# Side-chain substitutions in a minibinder against a DUF3757 domain-containing protein

The target was a DUF3757 domain-containing protein.

Target sequence: MIRPLTPLILAGMLLPPAAADASGKQPAQDAARCPAPETVHYEAGRYRAPVRLDVGSGSGVWASTLQPNAGSPRHFSSALYYGTLAAAAPSTGVLVNCSYALHGGTEVDLAYFDRQTPDTQRNLIITLQRPSRWQLDQAPAPGQDQFYACSRSEDIRSAADCAFEPLRLE

Starting minibinder: MIRVIEFEVERSGRYSRVIRIVYDEDTGHFRVHYIVRDERGRIRVDLFEVRNLEELLELLRELAR

A model of the two together, with the target as the first chain:
Amino acid sequence: MIRPLTPLILAGMLLPPAAADASGKQPAQDAARCPAPETVHYEAGRYRAPVRLDVGSGSGVWASTLQPNAGSPRHFSSALYYGTLAAAAPSTGVLVNCSYALHGGTEVDLAYFDRQTPDTQRNLIITLQRPSRWQLDQAPAPGQDQFYACSRSEDIRSAADCAFEPLRLE
Amino acid sequence: MIRVIEFEVERSGRYSRVIRIVYDEDTGHFRVHYIVRDERGRIRVDLFEVRNLEELLELLRELAR
């Protein structure tokens, strides 16, 4: 008995193929993004969100520094990246944080933390899915690494617009 | 209004230490990113938030040590 489930099965086949054989680098992954603001909650002095990434040992948590509660998130504001940006080649750098506007009027930054030791930040190394959406944050500084932000605007409405590909944890 | 200042505390070969400061004029708060790249090229990021200039100066004194 054959079921017409082809469209559903094909959605699962959109995963990028594993192509890299270089040591110290994970295979290509599905696009990832900063947590949706609805998943960000204030608990025990920090803003936190769950994370599921196929790098390292599996998953960790997005978390802020200790700070007062300034209300729940209103919306995603930006993602911040520090690294290289090349027009013709994959970028490589660290996802510094995901930022959210809060109903109390301030912004909060969440970084990736190790699930087993939640006070120990793990550096999430990424490549940018759509580099043109990431803009130099300031005038170029000396050296090859720069801060780039993918920030809320008319064309960037949610964390999905700032997608990235996780490469590894460091 | 948000103001951003970035500066390199130290650089030697592949090693670097960078501080990025974000000032929110509406709240008077500072958000600080401290990024260290070691000689092997690995990156560490620390995040801080301080509530006023005096706290910022203390933090910067410790980070720039």

Every structure and every change in binding described here was predicted by computer, and none was measured.

## E10→R

The first substitution reversed a charge on strand 1 of the binder, where E10 had no persistent contact with the target. Computed binding went up relative to the starting design, and this mutant became the reference. R10 found no lasting partner either, so direct contacts did not explain the gain. A more positive binder may have suited a site bearing the target's acidic E107, D109, D137 and D145.

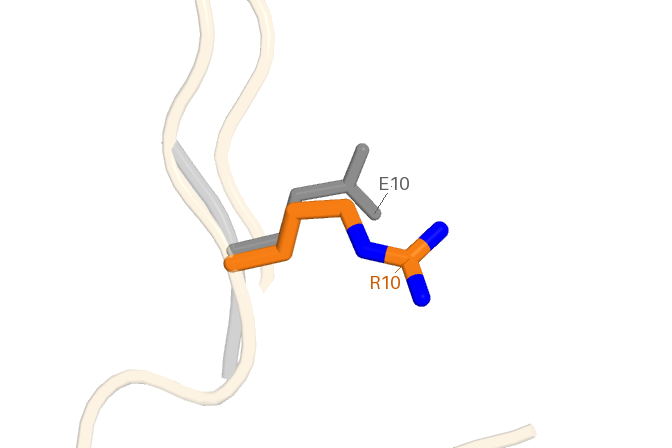
E10→R, with the old side chain gray and the new one orange; target residues, blue in other close-ups, are too distant to appear. In every panel, a dashed line is a polar contact in that particular model; the text counts only contacts that most of the models share.

## E6→H

E6, also on binder strand 1, rested against the target's Q138 and F147, close to the like charge of D137. With histidine in its place, computed binding went down, and the reference was kept. H6 made no regular contact with the target. Elsewhere, binder R31 stopped packing against target E107, and binder H33 and E49 lost their hydrogen bonds to target D109 and Q67, respectively. These losses apparently outweighed any relief from charge repulsion.

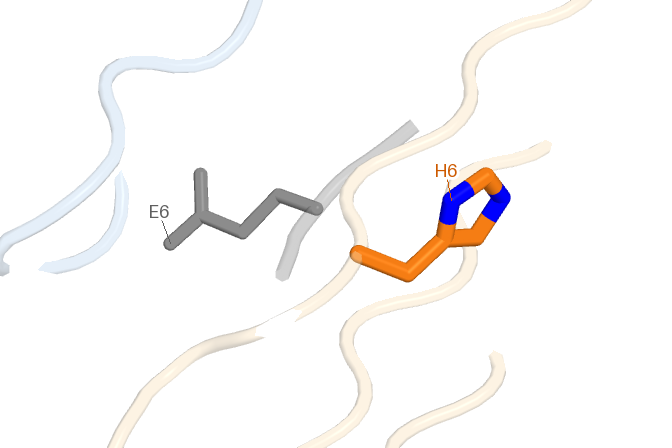
E6→H, with the earlier binder superimposed on the new pose and no target residue near enough to draw.

## V18→L

On binder strand 2, V18 lay against the ring of target F147. Leucine kept the position hydrophobic while adding a carbon and moving the branch point outward. Computed binding went down sharply, and valine stayed. The mutant could not be placed reliably on the target, so its contacts offered no explanation. Leucine's shape may have fitted poorly here, with no polar group to offer in compensation.

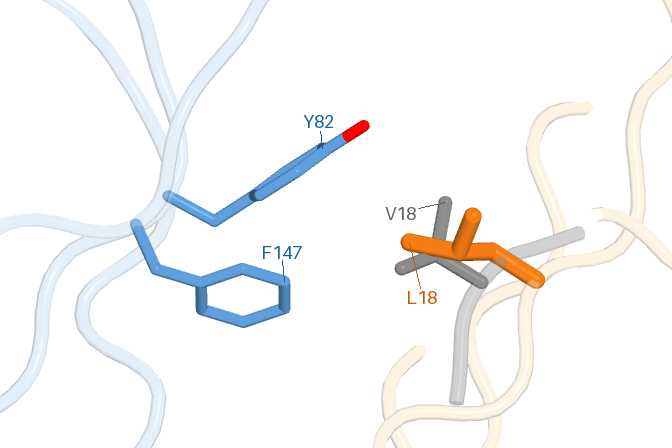
V18→L beside target Y82 and F147.

## R11→V

R11 on binder strand 1 had no stable partner on the target. When it was exchanged for the small, uncharged valine, computed binding went down steeply, and the substitution was dropped. No dependable bound arrangement emerged, and the contacts did not account for the loss. The arginine may have contributed through its charge at a distance or by supporting the binder's own structure.

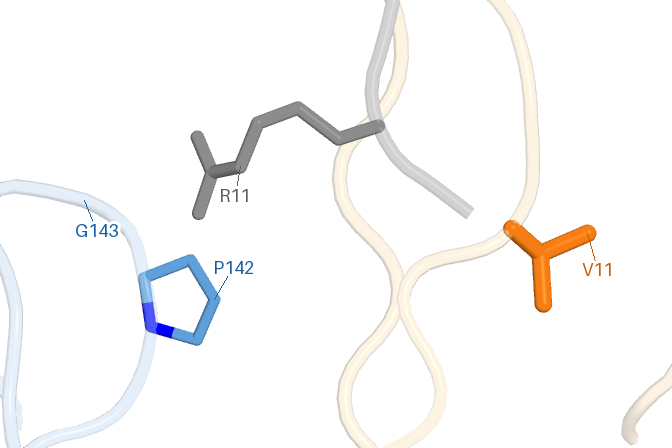
R11→V overlaid on the reference pose, near target P142 and G143.

## H33→F

H33 on binder strand 3 packed against target L80 and V96 and formed hydrogen bonds with N97 and D109. Phenylalanine offered a larger ring without nitrogen atoms. Computed binding went down by a wide margin, so histidine was retained. The mutant's position on the target was uncertain. A plausible reading was that this partly hydrophobic, partly polar patch suited a ring able both to pack and to form hydrogen bonds.

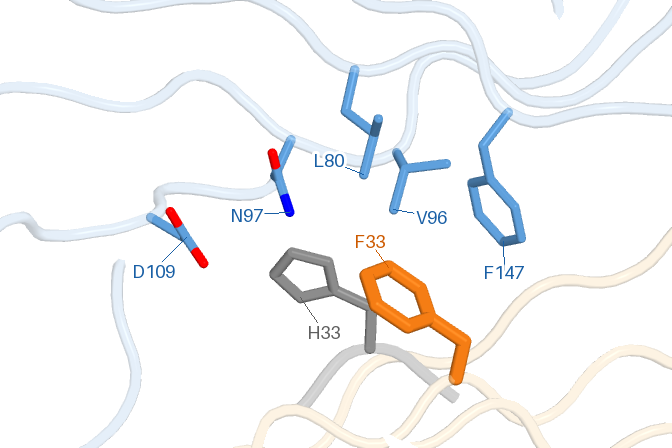
H33→F among target L80, V96, N97, D109 and F147.

## E49→L

On binder strand 4, E49 leaned against target Q67 and was hydrogen-bonded to it. Replacing it with leucine left computed binding essentially unchanged, and the reference kept its glutamate. L49 still touched Q67, although its side chain could no longer form the hydrogen bond. That bond probably contributed little, as is common for polar groups that can interact equally well with water.

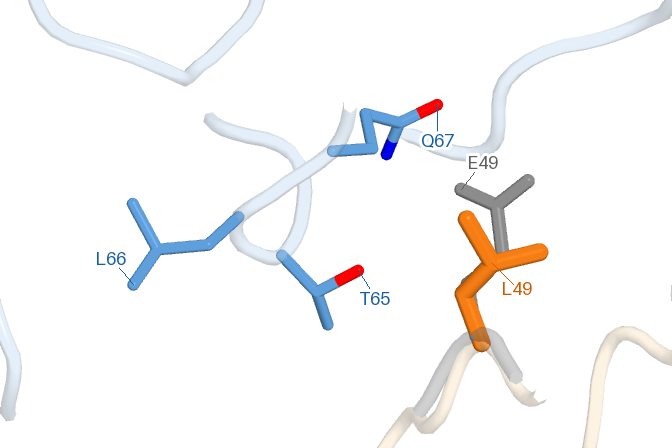
E49→L alongside target T65, L66 and Q67.

## E6→R

This mutant put a positive charge in place of binder E6, which touched target Q138 and F147 and sat near the acidic D137. Computed binding went down, and E6 remained. R6 preserved the packing against Q138 and F147 but formed no salt bridge with D137. Packing was also lost between binder R31 and target E107, and between binder E49 and target Q67. As with histidine, replacing the glutamate seemed to disturb other parts of the interface without gaining anything locally.

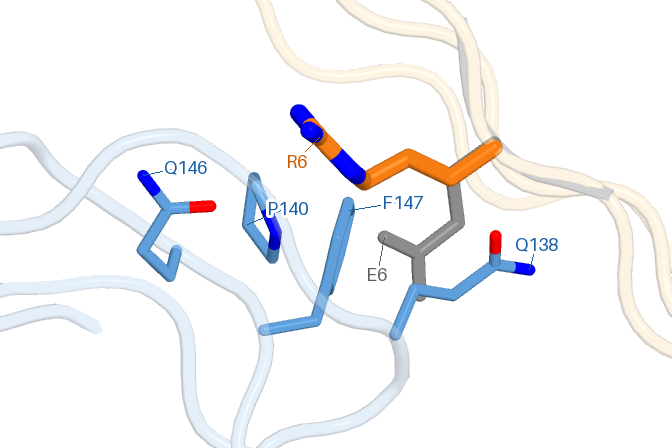
E6→R with target Q138, P140, Q146 and F147, the earlier binder superimposed on the new pose.

## V18→R

Binder V18, the strand 2 residue in contact with target F147, was next replaced by the long, positively charged arginine. Computed binding went up greatly, and the mutant, now carrying R10 and R18, became the reference.

R18 formed a hydrogen bond with target Y82. New packing also appeared between binder H33 and target F147, binder I43 and target Y82, and binder R44 and target N123. Meanwhile, binder E6 lost its contacts with target Q138 and F147 and was no longer close to D137. Given the earlier leucine result, the benefit probably came from arginine's reach and polar tip, which could engage the tyrosine and may have helped the neighboring strands settle onto the target.

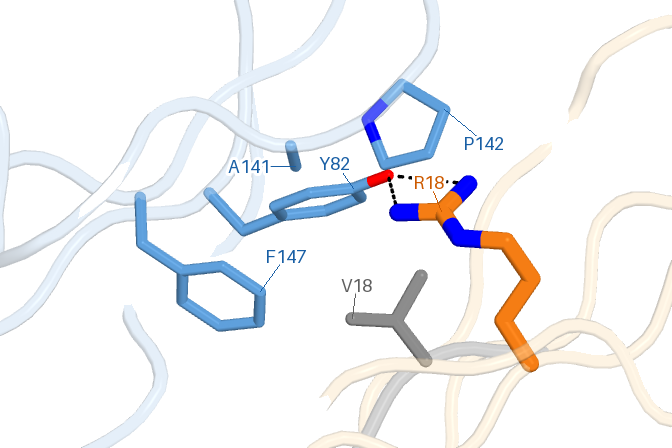
V18→R with target Y82, A141, P142 and F147.

## I35→M

I35 on binder strand 3 sat against the aromatic target residues Y82 and F147. Methionine offered a similar volume in an unbranched, more flexible form. Computed binding went down markedly, and isoleucine was kept.

M35 still touched both rings, but the binder shifted on the target. Binder E6 regained contact with target F147, and binder R18 formed a hydrogen bond to the backbone of target D145. In exchange, binder R31 lost its salt bridge to target E107, while binder H33 and R44 came away from target L80 and N123, respectively. Isoleucine's stiffer, branched shape may have held the binder in a position that suited those contacts.

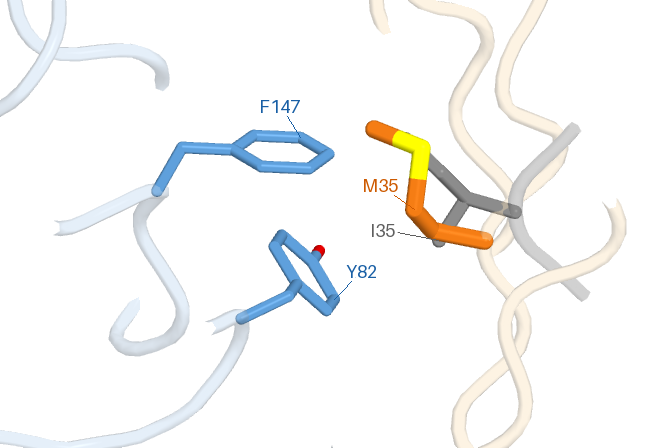
I35→M against target Y82 and F147.

## L47→K

L47 on binder strand 4 rested on target N97 and D109, so lysine placed a positive charge beside an acidic residue. Computed binding went down substantially, and the mutant was set aside.

K47 did form a salt bridge with D109, and binder R42 gained one with target E170. However, the salt bridge from binder R31 to target E107 disappeared, along with the packing of binder H33 on target L80 and the hydrogen bond from binder E49 to target Q67. In this sequence background, the new charge pairs apparently did not repay the disruption around them.

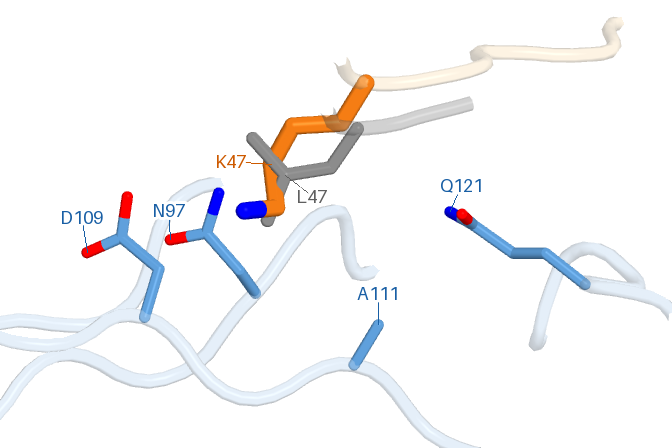
L47→K near target N97, D109, A111 and Q121.

## I2→L + R37→H + F48→P + R51→H

Four binder residues changed together. I2 on strand 1 only grazed target Q138, and R37 on strand 3 formed a salt bridge with target D145. F48 on strand 4 brushed target T65, while the loop residue R51 lay against target P68. Computed binding went down heavily, and none of the substitutions was carried forward.

L2 had no lasting contact, and P48 remained at the fringe of T65. H37 packed against target Y82 and D145 and formed a hydrogen bond with Y82, but the salt bridge was gone. H51 made a hydrogen bond to the backbone of target L66. Binder E49 gained a salt bridge with target R46 and contact with T65, whereas binder R44 lost target N123, and binder L47 lost target N97 and D109. Both the missing charge at position 37 and a proline within a strand were plausible causes, but their effects could not be separated.

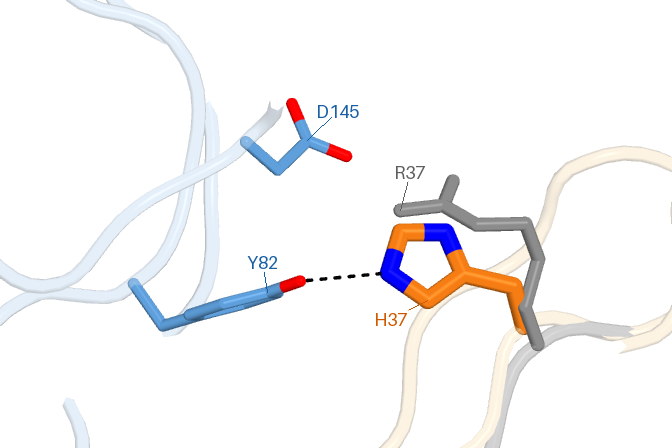
R37→H from the combined mutant, with target Y82 and D145.

## I21→V + I43→V + L47→K + V50→A

Here lysine at binder position 47 was combined with the shortening of three hydrophobic side chains. I21 on strand 2 and V50 on strand 4 had no consistent target contacts. Also on strand 4, I43 touched target Y82 and V94, and L47 touched target N97 and D109. Computed binding went up, and all four substitutions entered the reference.

K47 packed against D109, formed a salt bridge with it, and made a hydrogen bond to N97 as well as a backbone hydrogen bond to target Q121. V43 kept Y82 but lost V94, and V21 and A50 stayed out of regular contact. Binder E49 gave up its hydrogen bonds to target Q67 and the D109 backbone, together with its packing on D109. Since L47→K alone had been strongly unfavorable, its effect evidently depended on its surroundings. The smaller side chains may have let strand 4 sit differently, although no single substitution could be credited.

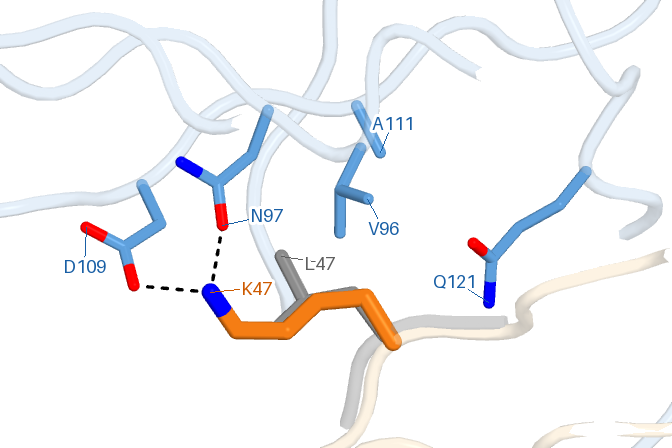
L47→K from the combined mutant, with target V96, N97, D109, A111 and Q121.

## R18→H

R18 on binder strand 2 was hydrogen-bonded to target Y82. Histidine can also form hydrogen bonds, but it is shorter and mostly uncharged. Computed binding went down drastically, and arginine stayed. The prediction gave no trustworthy placement for the mutant. Polarity alone seemed insufficient here without arginine's length or charge.

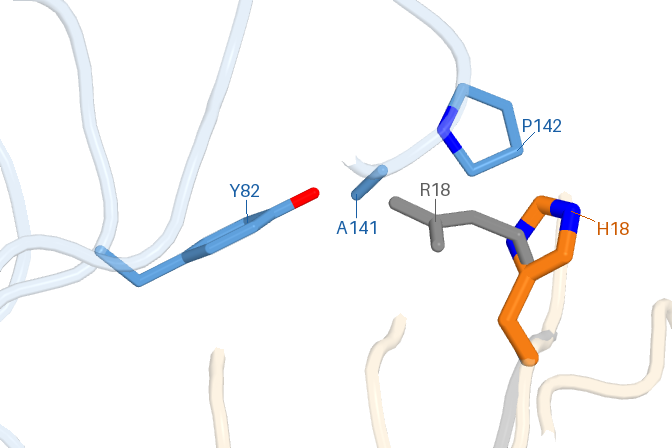
R18→H overlaid on the reference pose, with target Y82, A141 and P142.

## R18→L

Binder R18, still paired with target Y82, was then exchanged for the hydrophobic leucine. Computed binding went far down, leaving the reference as it was. As with V18→L, no reliable complex was predicted. Leucine had now fared badly in two backgrounds, which supported the inference that this position gained from a long, charged hydrogen-bond donor and not from added hydrocarbon bulk.

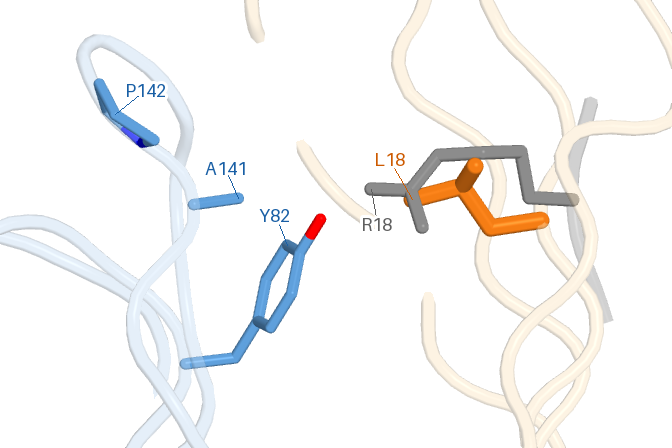
R18→L beside target Y82, A141 and P142.

## R20→Y + K47→H + F48→V + L63→N

On binder strand 2, R20 formed a salt bridge with target D137, made a hydrogen bond to its backbone and lay against F147. Binder K47 on strand 4 engaged target N97, D109 and Q121. Binder F48 on the same strand and L63 in the helix had no persistent target contacts. With all four replaced, computed binding went down severely, and the mutant was discarded.

Its bound arrangement was too uncertain to interpret. Removing the positive partners of D137 and D109 could have been responsible, and a polar asparagine might also have loosened the helix against the rest of the binder. The combination did not distinguish these possibilities.

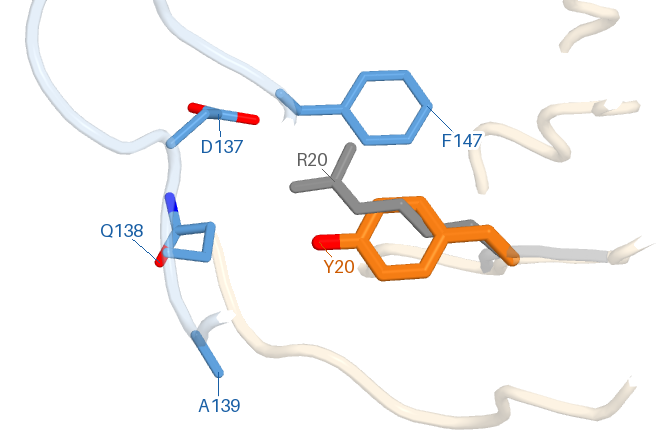
R20→Y from the combined mutant, overlaid on the reference pose with target D137, Q138, A139 and F147.

## R20→K

This mutant changed only binder R20, the partner of target D137 and F147, and preserved its positive charge. Computed binding went down sharply, so arginine was retained. No credible docking arrangement was obtained, which suggested that charge alone was not enough. Arginine's flat guanidinium group can donate hydrogen bonds in several directions while lying against an aromatic ring, a combination that lysine's compact amino group reproduces poorly.

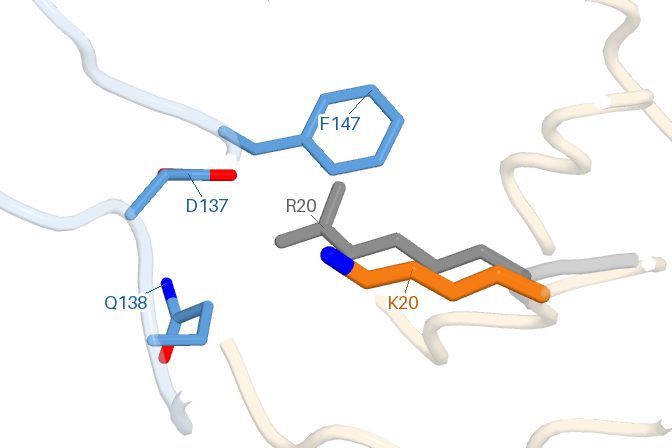
R20→K overlaid on the reference pose, with target D137, Q138 and F147.

## R37→A

R37 on binder strand 3 formed a salt bridge with target D145, and alanine cut its side chain back to a methyl group. Computed binding went down a long way, and the reference stood. The mutant had no well-defined position on the target. The salt bridge was probably an important anchor, a reading consistent with the earlier combined mutant containing R37→H.

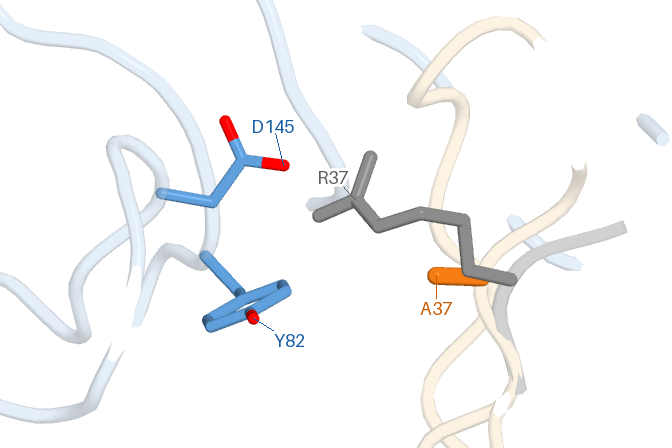
R37→A overlaid on the reference pose, with target Y82 and D145.

## E10→R + V18→R + I21→V + I43→V + L47→K + V50→A

The best design overall carried these six substitutions. Its computed binding was far above that of the starting design, and its interface was predicted with confidence.

Final minibinder: MIRVIEFEVRRSGRYSRRIRVVYDEDTGHFRVHYIVRDERGRVRVDKFEARNLEELLELLRELAR

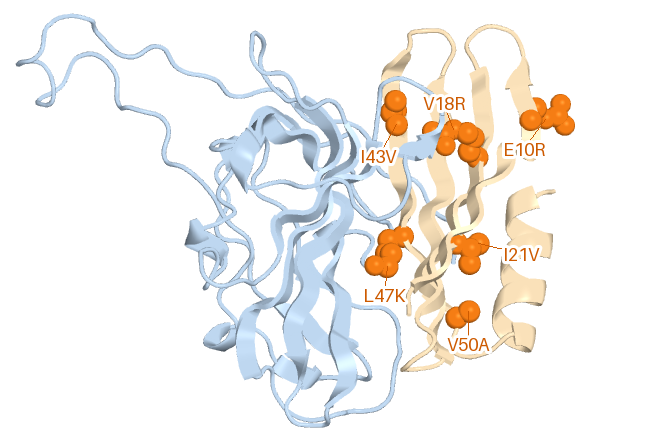
The whole final complex, with the target pale blue, the binder pale orange and the side chains that differ from the start as orange spheres.

## What the predictions favored

The predictions favored a binder sheet covering the target's aromatic Y82 and F147 and the nearby L80, V94 and V96. Binder H33, I35, V43 and V45 supplied that packing, with histidine preferred over phenylalanine at 33 and branched isoleucine over methionine at 35. Along strand 4, binder V45 and K47 added backbone hydrogen bonds to target N123 and Q121, respectively.

Around this patch, the preference was for long, positive side chains. Binder R18 reached target Y82, while binder R20 paired with target D137, R37 with D145, and R31, which was never varied, with E107 and D109. Binder K47 also paired with D109, but was favored only in the company of V21, V43 and A50. Arginines at binder positions 10 and 11 were preferred despite lacking regular contacts, whereas position 49 tolerated leucine when tested.

The predictions argued against replacing the binder's arginines at 11, 18, 20 or 37, even with lysine at 20, and against histidine or arginine in place of E6. They also gave reason to distrust seemingly conservative hydrophobic exchanges, and any new salt bridge that came at the expense of neighboring contacts.